# Substitutions in a minibinder for a TIGR02453 family protein

The target was a TIGR02453 family protein from Bacillota.

Target sequence: MTFQGYTQETVDFLWGIRFNNERGWFMDHKQDYQNHLLSPTRALAEQVYDAIHEGFPDEPFLLKMSRIYRDARRLHGQGPYKDHLWFCIRTGDQDWTGRPTFYFEIAPDYYSYGMGFWCPRPALMAAYRQGIDRHPEELSRLVRQFNKQDVFALAGPEYARSKGETTPLLRPWYNRKSINLQHDVPLDDRIFSPELAQDVINGFRSLMPFYRYFDRLCASTAEA

Starting binder sequence: MEELIKEMEKLFKKFEEYVEKKFKEFIASGGKISLEEFIEEILRAASYVFRIVVRMLEKFEKQ

Predicted structure:
Amino acid sequence: MTFQGYTQETVDFLWGIRFNNERGWFMDHKQDYQNHLLSPTRALAEQVYDAIHEGFPDEPFLLKMSRIYRDARRLHGQGPYKDHLWFCIRTGDQDWTGRPTFYFEIAPDYYSYGMGFWCPRPALMAAYRQGIDRHPEELSRLVRQFNKQDVFALAGPEYARSKGETTPLLRPWYNRKSINLQHDVPLDDRIFSPELAQDVINGFRSLMPFYRYFDRLCASTAEA
Amino acid sequence: MEELIKEMEKLFKKFEEYVEKKFKEFIASGGKISLEEFIEEILRAASYVFRIVVRMLEKFEKQ
Repeated sequence: MTFQGYTQETVDFLWGIRFNNERGWFMDHKQDYQNHLLSPTRALAEQVYDAIHEGFPDEPFLLKMSRIYRDARRLHGQGPYKDHLWFCIRTGDQDWTGRPTFYFEIAPDYYSYGMGFWCPRPALMAAYRQGIDRHPEELSRLVRQFNKQDVFALAGPEYARSKGETTPLLRPWYNRKSINLQHDVPLDDRIFSPELAQDVINGFRSLMPFYRYFDRLCASTAEA
Repeated sequence: MEELIKEMEKLFKKFEEYVEKKFKEFIASGGKISLEEFIEEILRAASYVFRIVVRMLEKFEKQ
């Protein structure tokens, strides 16, 4: 299935479910959800997955898509439906929130894609900093290339107090509780173009060296 | 007629609530959200509201 672009009905549904987050409205607009949000997102996800799998056939990547229903245990004053949809490409099923993950997300007012951690354990981030201390040149090479591009930005919450000293190049990367390399875009006409799929594919390919760096970190930390 | 007006009032109330929410976030951001970004978000939501109003008027005309 090939992604043909989202439609204006996609955007209208996302605003609609944000404004009318209730079962009656959702059921009345379920066809719009299926045709204009779910189906195009699945097409995008499958096209992106196929390209990543073809380029990295030895990696056991899994494709996972979010569901529109919120977890009933985590509503926190919100309605029963998400006002966004996402997919991710990752390896492994267990402890996936602590592993590096490629993602794409669309919401009424933005879309975002990139690679990072959802919830890395503190022990992993400690090992990350130790790796920088012992072998700073590995990450330095990746960061120099990363600093030459302007699509992705380094994000992730920082510690209030520095965890140590490192080179000026790596300082922004060192003091983080989590790392995400993300491209956040206010919704624009790009979402209506089939070319969005290639943007995401190219983006994930460009981030693959970081994925492998973090994946190796996860593997070595689990053995310890 | 009265049903249409009631539906429009409901829609505009939801939009008002959204604008208030986004304005509060803009102010609380301490300058991290620019005025231009705030205005653009409101315009996107307004575009949705306008399209729904047009659909409501078209449905009323068919009756």

Every structure and binding effect described here was predicted by computation, not measured.

## 1. I39L+S47A+V53T+V54K

With I39L+S47A+V53T+V54K applied to the starting design, predicted binding was enhanced. All four positions lay in the binder's second helix, and none held a lasting contact with the target before or after, so contacts did not explain the gain. Leucine and alanine favor helices more than isoleucine and serine do, which may have steadied the fold. This candidate became the template, the design on which further substitutions were made.

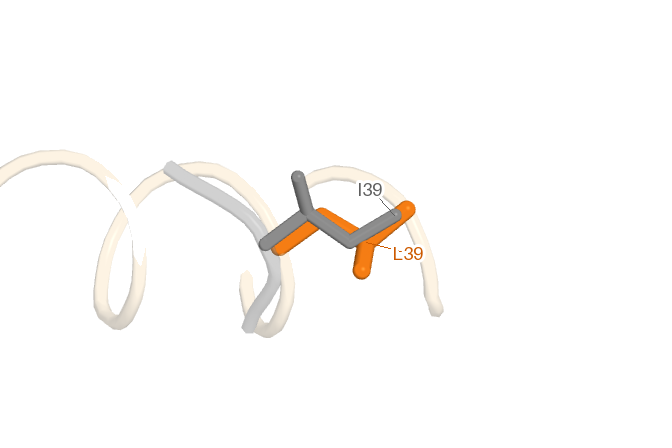
Binder substitution I39L, with no target residue near enough to draw; close-ups show old side chains in gray, new ones in orange and target residues in blue. These views use one predicted model apiece and draw its polar contacts as dashes; the text counts only contacts that most of the models share.

## 2. A45N+R51E

The A45N+R51E candidate's computed affinity was far lower than the template's. In the second helix, A45 had rested against target W15, while R51 had lain against target Q8 and D12 and formed a salt bridge with the latter. The candidate could not be placed reliably on the target. Asparagine probably crowded the tryptophan with a polar group, and glutamate would be expected to repel the aspartate. Either could have been responsible, and neither was kept.

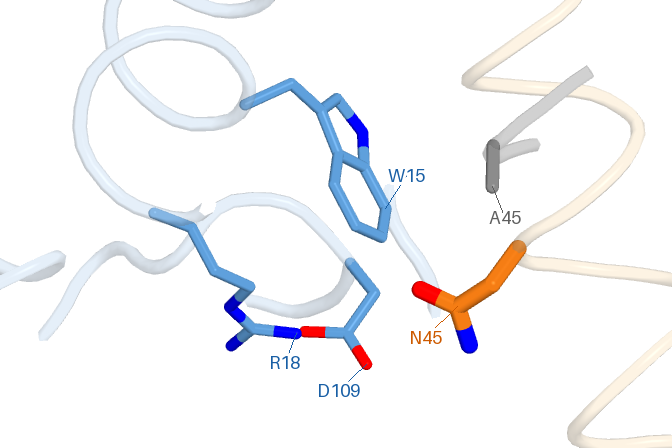
Binder substitution A45N with target W15, R18 and D109.

## 3. K10D+R44S+R55K+L57I

In a word, the prediction for K10D+R44S+R55K+L57I was neutral. In the first helix, D10 lost the hydrogen bond to target N20 and the salt bridge to target E22 that K10 had made, while binder K14 gained a hydrogen bond to the backbone of target F19. In the second, position 44 traded contact with target P186 for contact with W15. K55 preserved the salt bridge to target D12, suggesting that either basic residue could serve, and position 57 stayed out of contact. Losses and gains may have cancelled. The template was unchanged.

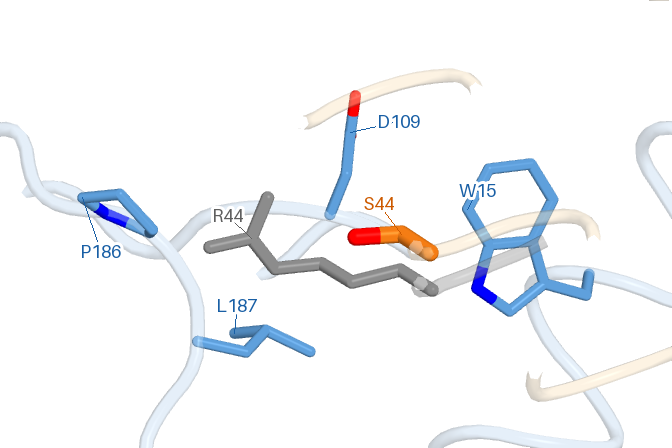
Binder substitution R44S with target W15, D109, P186 and L187.

## 4. L11I+K14Y+Y18F+A45V

If L11I+K14Y+Y18F+A45V was made, binding was predicted to be far poorer. These binder positions had surrounded two aromatic target residues: L11 grazed F19, K14 leaned on it, Y18 covered both W15 and F19, and A45 met W15. No dependable binding arrangement emerged for the candidate. The new side chains could all have made nonpolar contacts, so the trouble may have been shape, with added bulk or branching in a close fit. No single substitution could be blamed, and all were dropped.

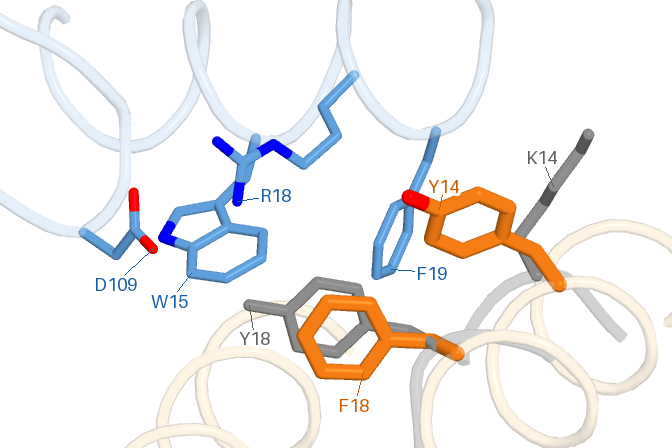
Binder substitutions Y18F and K14Y, laid onto the earlier design's pose, with target W15, R18, F19 and D109.

## 5. M8L+E40S+R44S+F60Y

Next came M8L+E40S+R44S+F60Y, and modelled affinity improved. In the second helix, S40 brushed target P186, which E40 had not steadily reached, and S44 gave up the arginine's contact with P186 to hydrogen-bond with target W15. Positions 8 and 60 stayed off the interface. Along the first helix, L11 settled against target F19, while Y18 gained a hydrogen bond and K22 a salt bridge to target D109.

The two short serines may have let the binder sit closer. R44S had also appeared in the neutral candidate 3, however, and could not take the credit alone. All four substitutions entered the template.

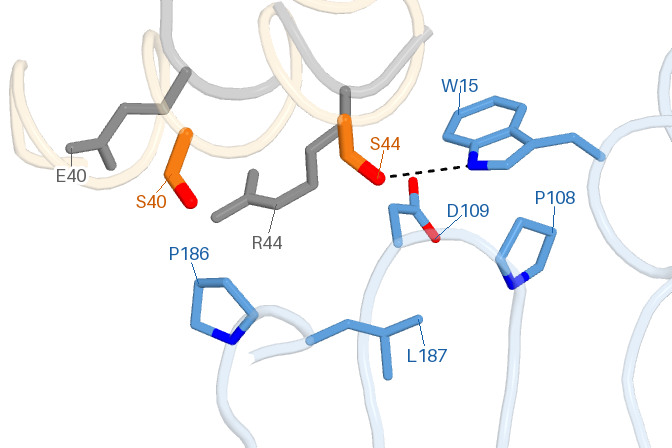
Binder substitutions R44S and E40S with target W15, P108, D109, P186 and L187.

## 6. Y18M+Y48K+R51A+R55K

The model suggested that Y18M+Y48K+R51A+R55K greatly hindered recognition of the target. Binder Y18 had engaged target W15, F19 and D109, and Y48, in the second helix, had spanned target D12, W15, G16 and F19. The candidate gave up both rings, along with the arginine at 51 that paired with D12, and its position on the target became uncertain. R55K, tolerated in candidate 3, seemed the least likely cause. The template stood.

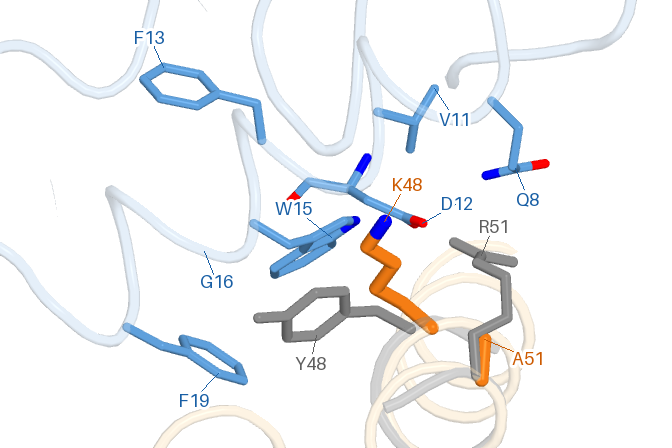
Binder substitutions Y48K and R51A, laid onto the earlier design's pose, with target Q8, V11, D12, F13, W15, G16 and F19.

## 7. K14Y+Y18H+K22L+Y48N

With K14Y+Y18H+K22L+Y48N in place, expected binding was sharply reduced. No credible complex was obtained. Histidine and asparagine offered less nonpolar surface than the tyrosines that had covered target W15 and F19, leucine could not replace K22's salt bridge to target D109, and Y14 put a bulky ring where lysine had met F19. Their separate effects could not be told apart, and none was retained.

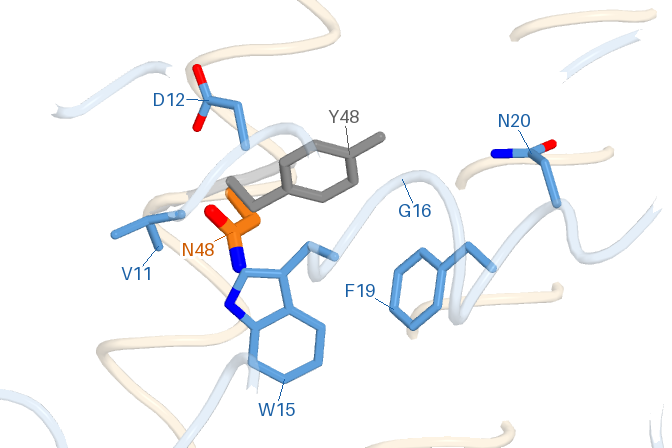
Binder substitution Y48N, laid onto the earlier design's pose, with target V11, D12, W15, G16, F19 and N20.

## 8. Y48K

The predicted affinity of the Y48K candidate was far below the template's. This substitution alone left the binder without a well-defined placement. Y48 had lain across D12, W15, G16 and F19 on a target helix, where the glycine's lack of a side chain presumably left room for a flat ring. A flexible, charged lysine likely filled that space poorly, even with an aspartate nearby. Losing Y48 could thus have been enough to explain candidate 6, and perhaps candidate 7. The template kept its tyrosine.

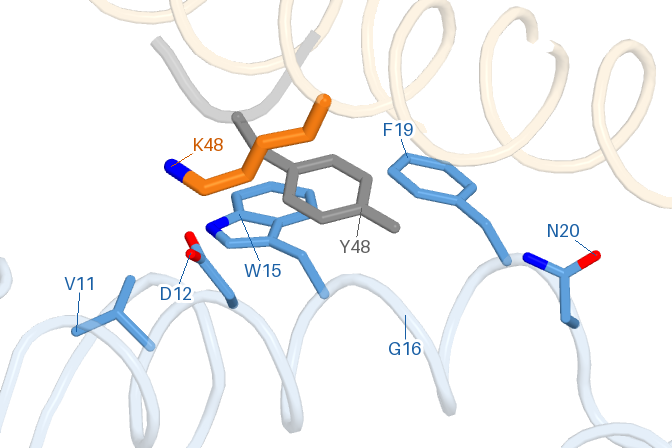
Binder substitution Y48K with target V11, D12, W15, G16, F19 and N20.

## 9. E41K

Summed up in a word, the computed outcome of E41K was better. E41, in the second helix, had no persistent contact in the template, though in the starting design it had sat near the like-charged target D109. K41 touched D109 only lightly, so a more favorable local charge seemed the likeliest explanation. Binder K14 also gained a hydrogen bond to the backbone of target F19, while K22 lost its salt bridge to D109 and R51 its close packing with target D12. E41K was carried forward.

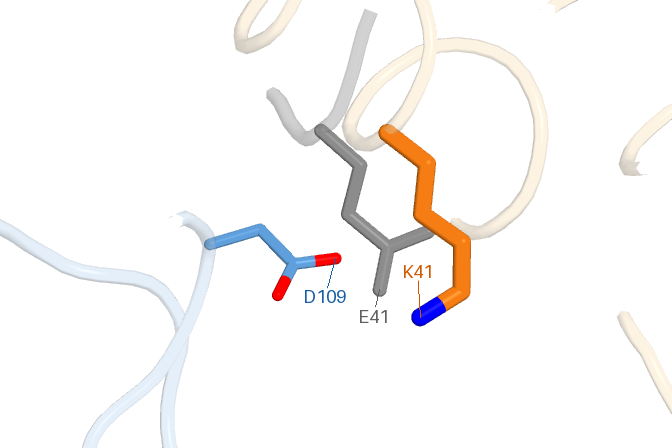
Binder substitution E41K with target D109.

## 10. E3K+I52M

With E3K+I52M, binding was predicted to be comparable to the template's. Position 3, early in the first helix, remained away from the target. In the second helix, the longer M52 reached target D12, as I52 had not, though a nonpolar side chain probably had little to offer an aspartate. Binder K10 formed a salt bridge with target E22, and K14 lost its hydrogen bond to the target backbone. The candidate was not adopted.

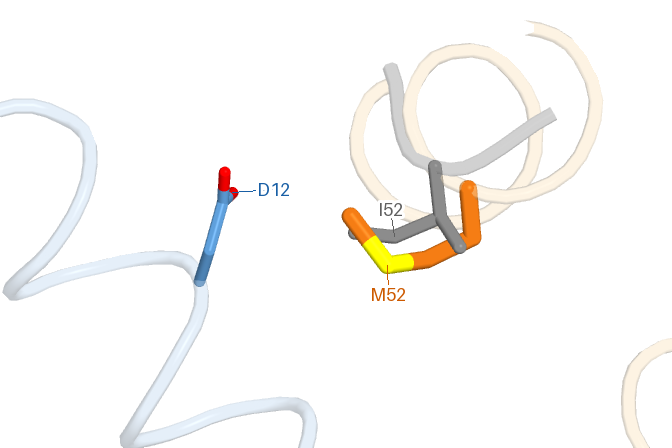
Binder substitution I52M with target D12.

## 11. F23L+I52M

F23L+I52M followed, and computed affinity rose. Position 23, in the first helix, made no regular target contact as either residue, and M52 only skimmed target D12. The main gains were around target D109: binder Y18 and K41 pressed against it and K22 recovered its salt bridge, although K14 lost its hydrogen bond to the backbone of target F19.

Because I52M had brought no gain alongside E3K, F23L was the likelier contributor, perhaps by adjusting how the binder's helices fitted together. It was never tested alone. Both substitutions joined the template.

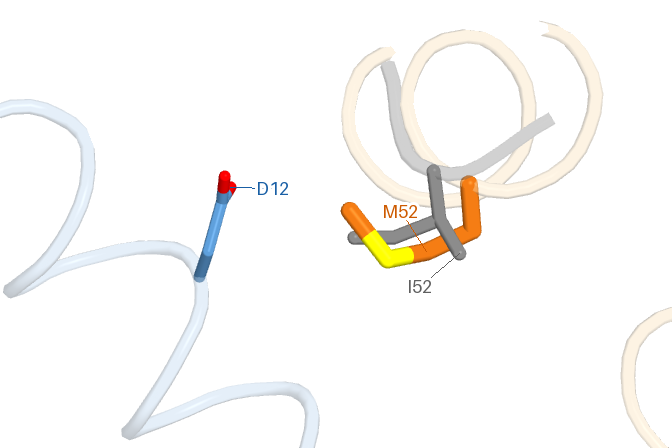
Binder substitution I52M with target D12.

## 12. Y48W+R55G

The model indicated that Y48W+R55G strongly impaired recognition of the target. Binder W48 kept the tyrosine's contacts with target D12, W15 and F19, and added contact with G16 and a hydrogen bond to the D12 backbone. G55, however, lost the salt bridge to D12, and binder L11 came away from F19. The missing charge, glycine's tendency to loosen a helix, or displacement by the larger ring could each have outweighed the new contacts. Both substitutions were discarded.

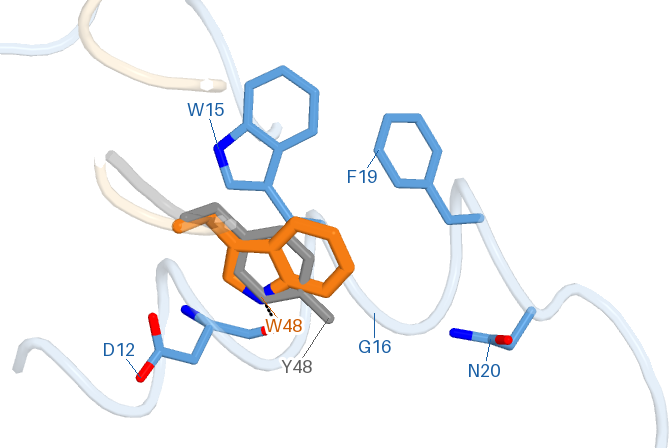
Binder substitution Y48W with target D12, W15, G16, F19 and N20.

## 13. K14L

With K14L applied, predicted binding fell steeply. Leucine still lay against target F19, but elsewhere on the first helix L11 lost its contact with F19, Y18 its packing against target D109, and K22 its salt bridge to D109. Lysine's slender, flexible chain may have fitted beside the ring in a way that branched leucine could not without shifting the helix. The two K14Y candidates were consistent with that reading, though both carried other changes. K14 was retained.

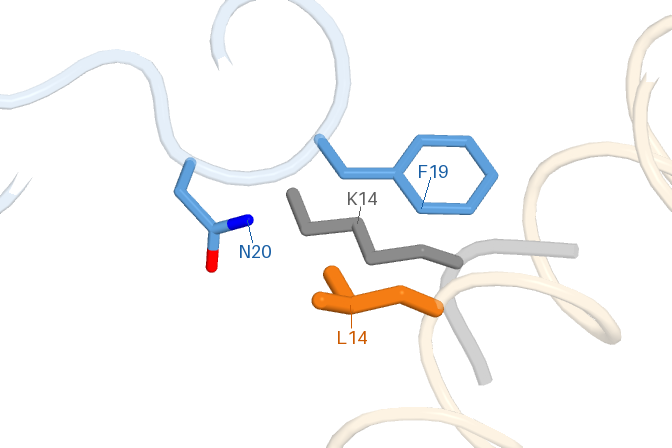
Binder substitution K14L with target F19 and N20.

## 14. S40A+A45T

The S40A+A45T candidate's modelled affinity was lower than the template's. A40 met target P186 just as S40 had. T45 kept the contact with target W15 and extended to F19, while binder Y18 lost its hold on F19. The larger residue may have displaced the tyrosine, which would fit the poor results of the candidates containing A45N and A45V, although position 45 was never changed alone. The template stayed as it was.

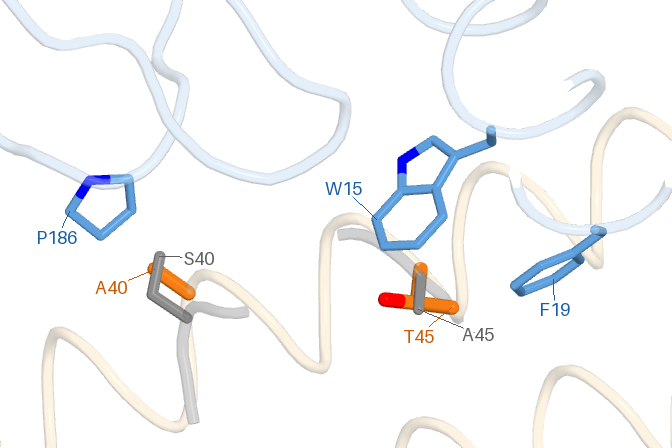
Binder substitutions A45T and S40A with target W15, F19 and P186.

## 15. E7Q+K10D

The one-word forecast for E7Q+K10D was neutral. Position 7, in the first helix, had no stable target contact either way, and D10 lost K10's salt bridge to target E22. As candidate 3 had also suggested, this pairing with a target loop seemed dispensable. Neither substitution was taken up.

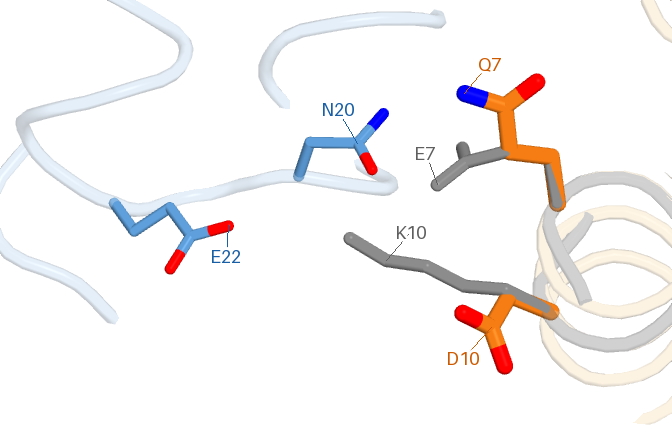
Binder substitutions K10D and E7Q with target N20 and E22.

## The final design

Candidate 11 was the best overall, with a confidently modelled interface and far better predicted binding than the starting design. It combined the substitutions of candidates 1, 5, 9 and 11.

Final binder sequence: MEELIKELEKLFKKFEEYVEKKLKEFIASGGKISLEEFLSKILSAAAYVFRMTKRMLEKYEKQ

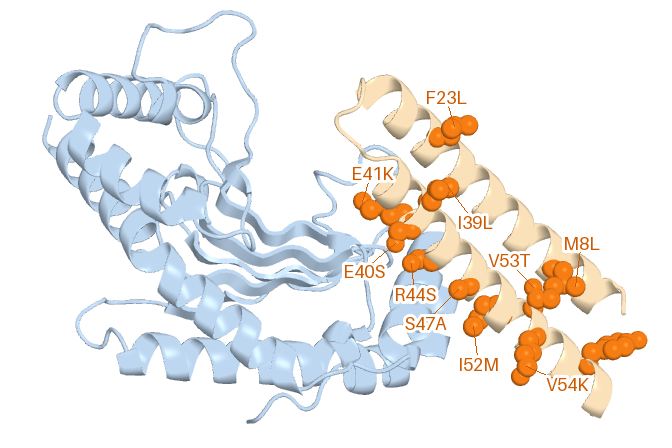
The whole final complex, with the target in pale blue, the binder in pale orange and side chains that differ from the start as orange spheres.

## What the predictions favored

The predictions favored a close fit around target W15 and F19, made by binder L11, K14, Y18, A45 and Y48. The firmest evidence was for tyrosine at 48 and lysine at 14, where single substitutions were very costly. Tyrosine at 18 and a small alanine at 45 were supported only by candidates with several changes.

Around that center, they favored positive charge facing the target's aspartates: R51 and arginine or possibly lysine at 55 for D12, and K22 and K41 for D109. Serines at binder positions 40 and 44, near target P186 and W15, accompanied a gain, while the salt bridge from K10 to target E22 appeared optional.

They argued against acidic residues near target D12 or D109, lysine at binder position 48, leucine at 14, and probably extra bulk at 45 or glycine at 55. An added contact or a more hydrophobic side chain did not guarantee better predicted binding, particularly when neighboring contacts were lost.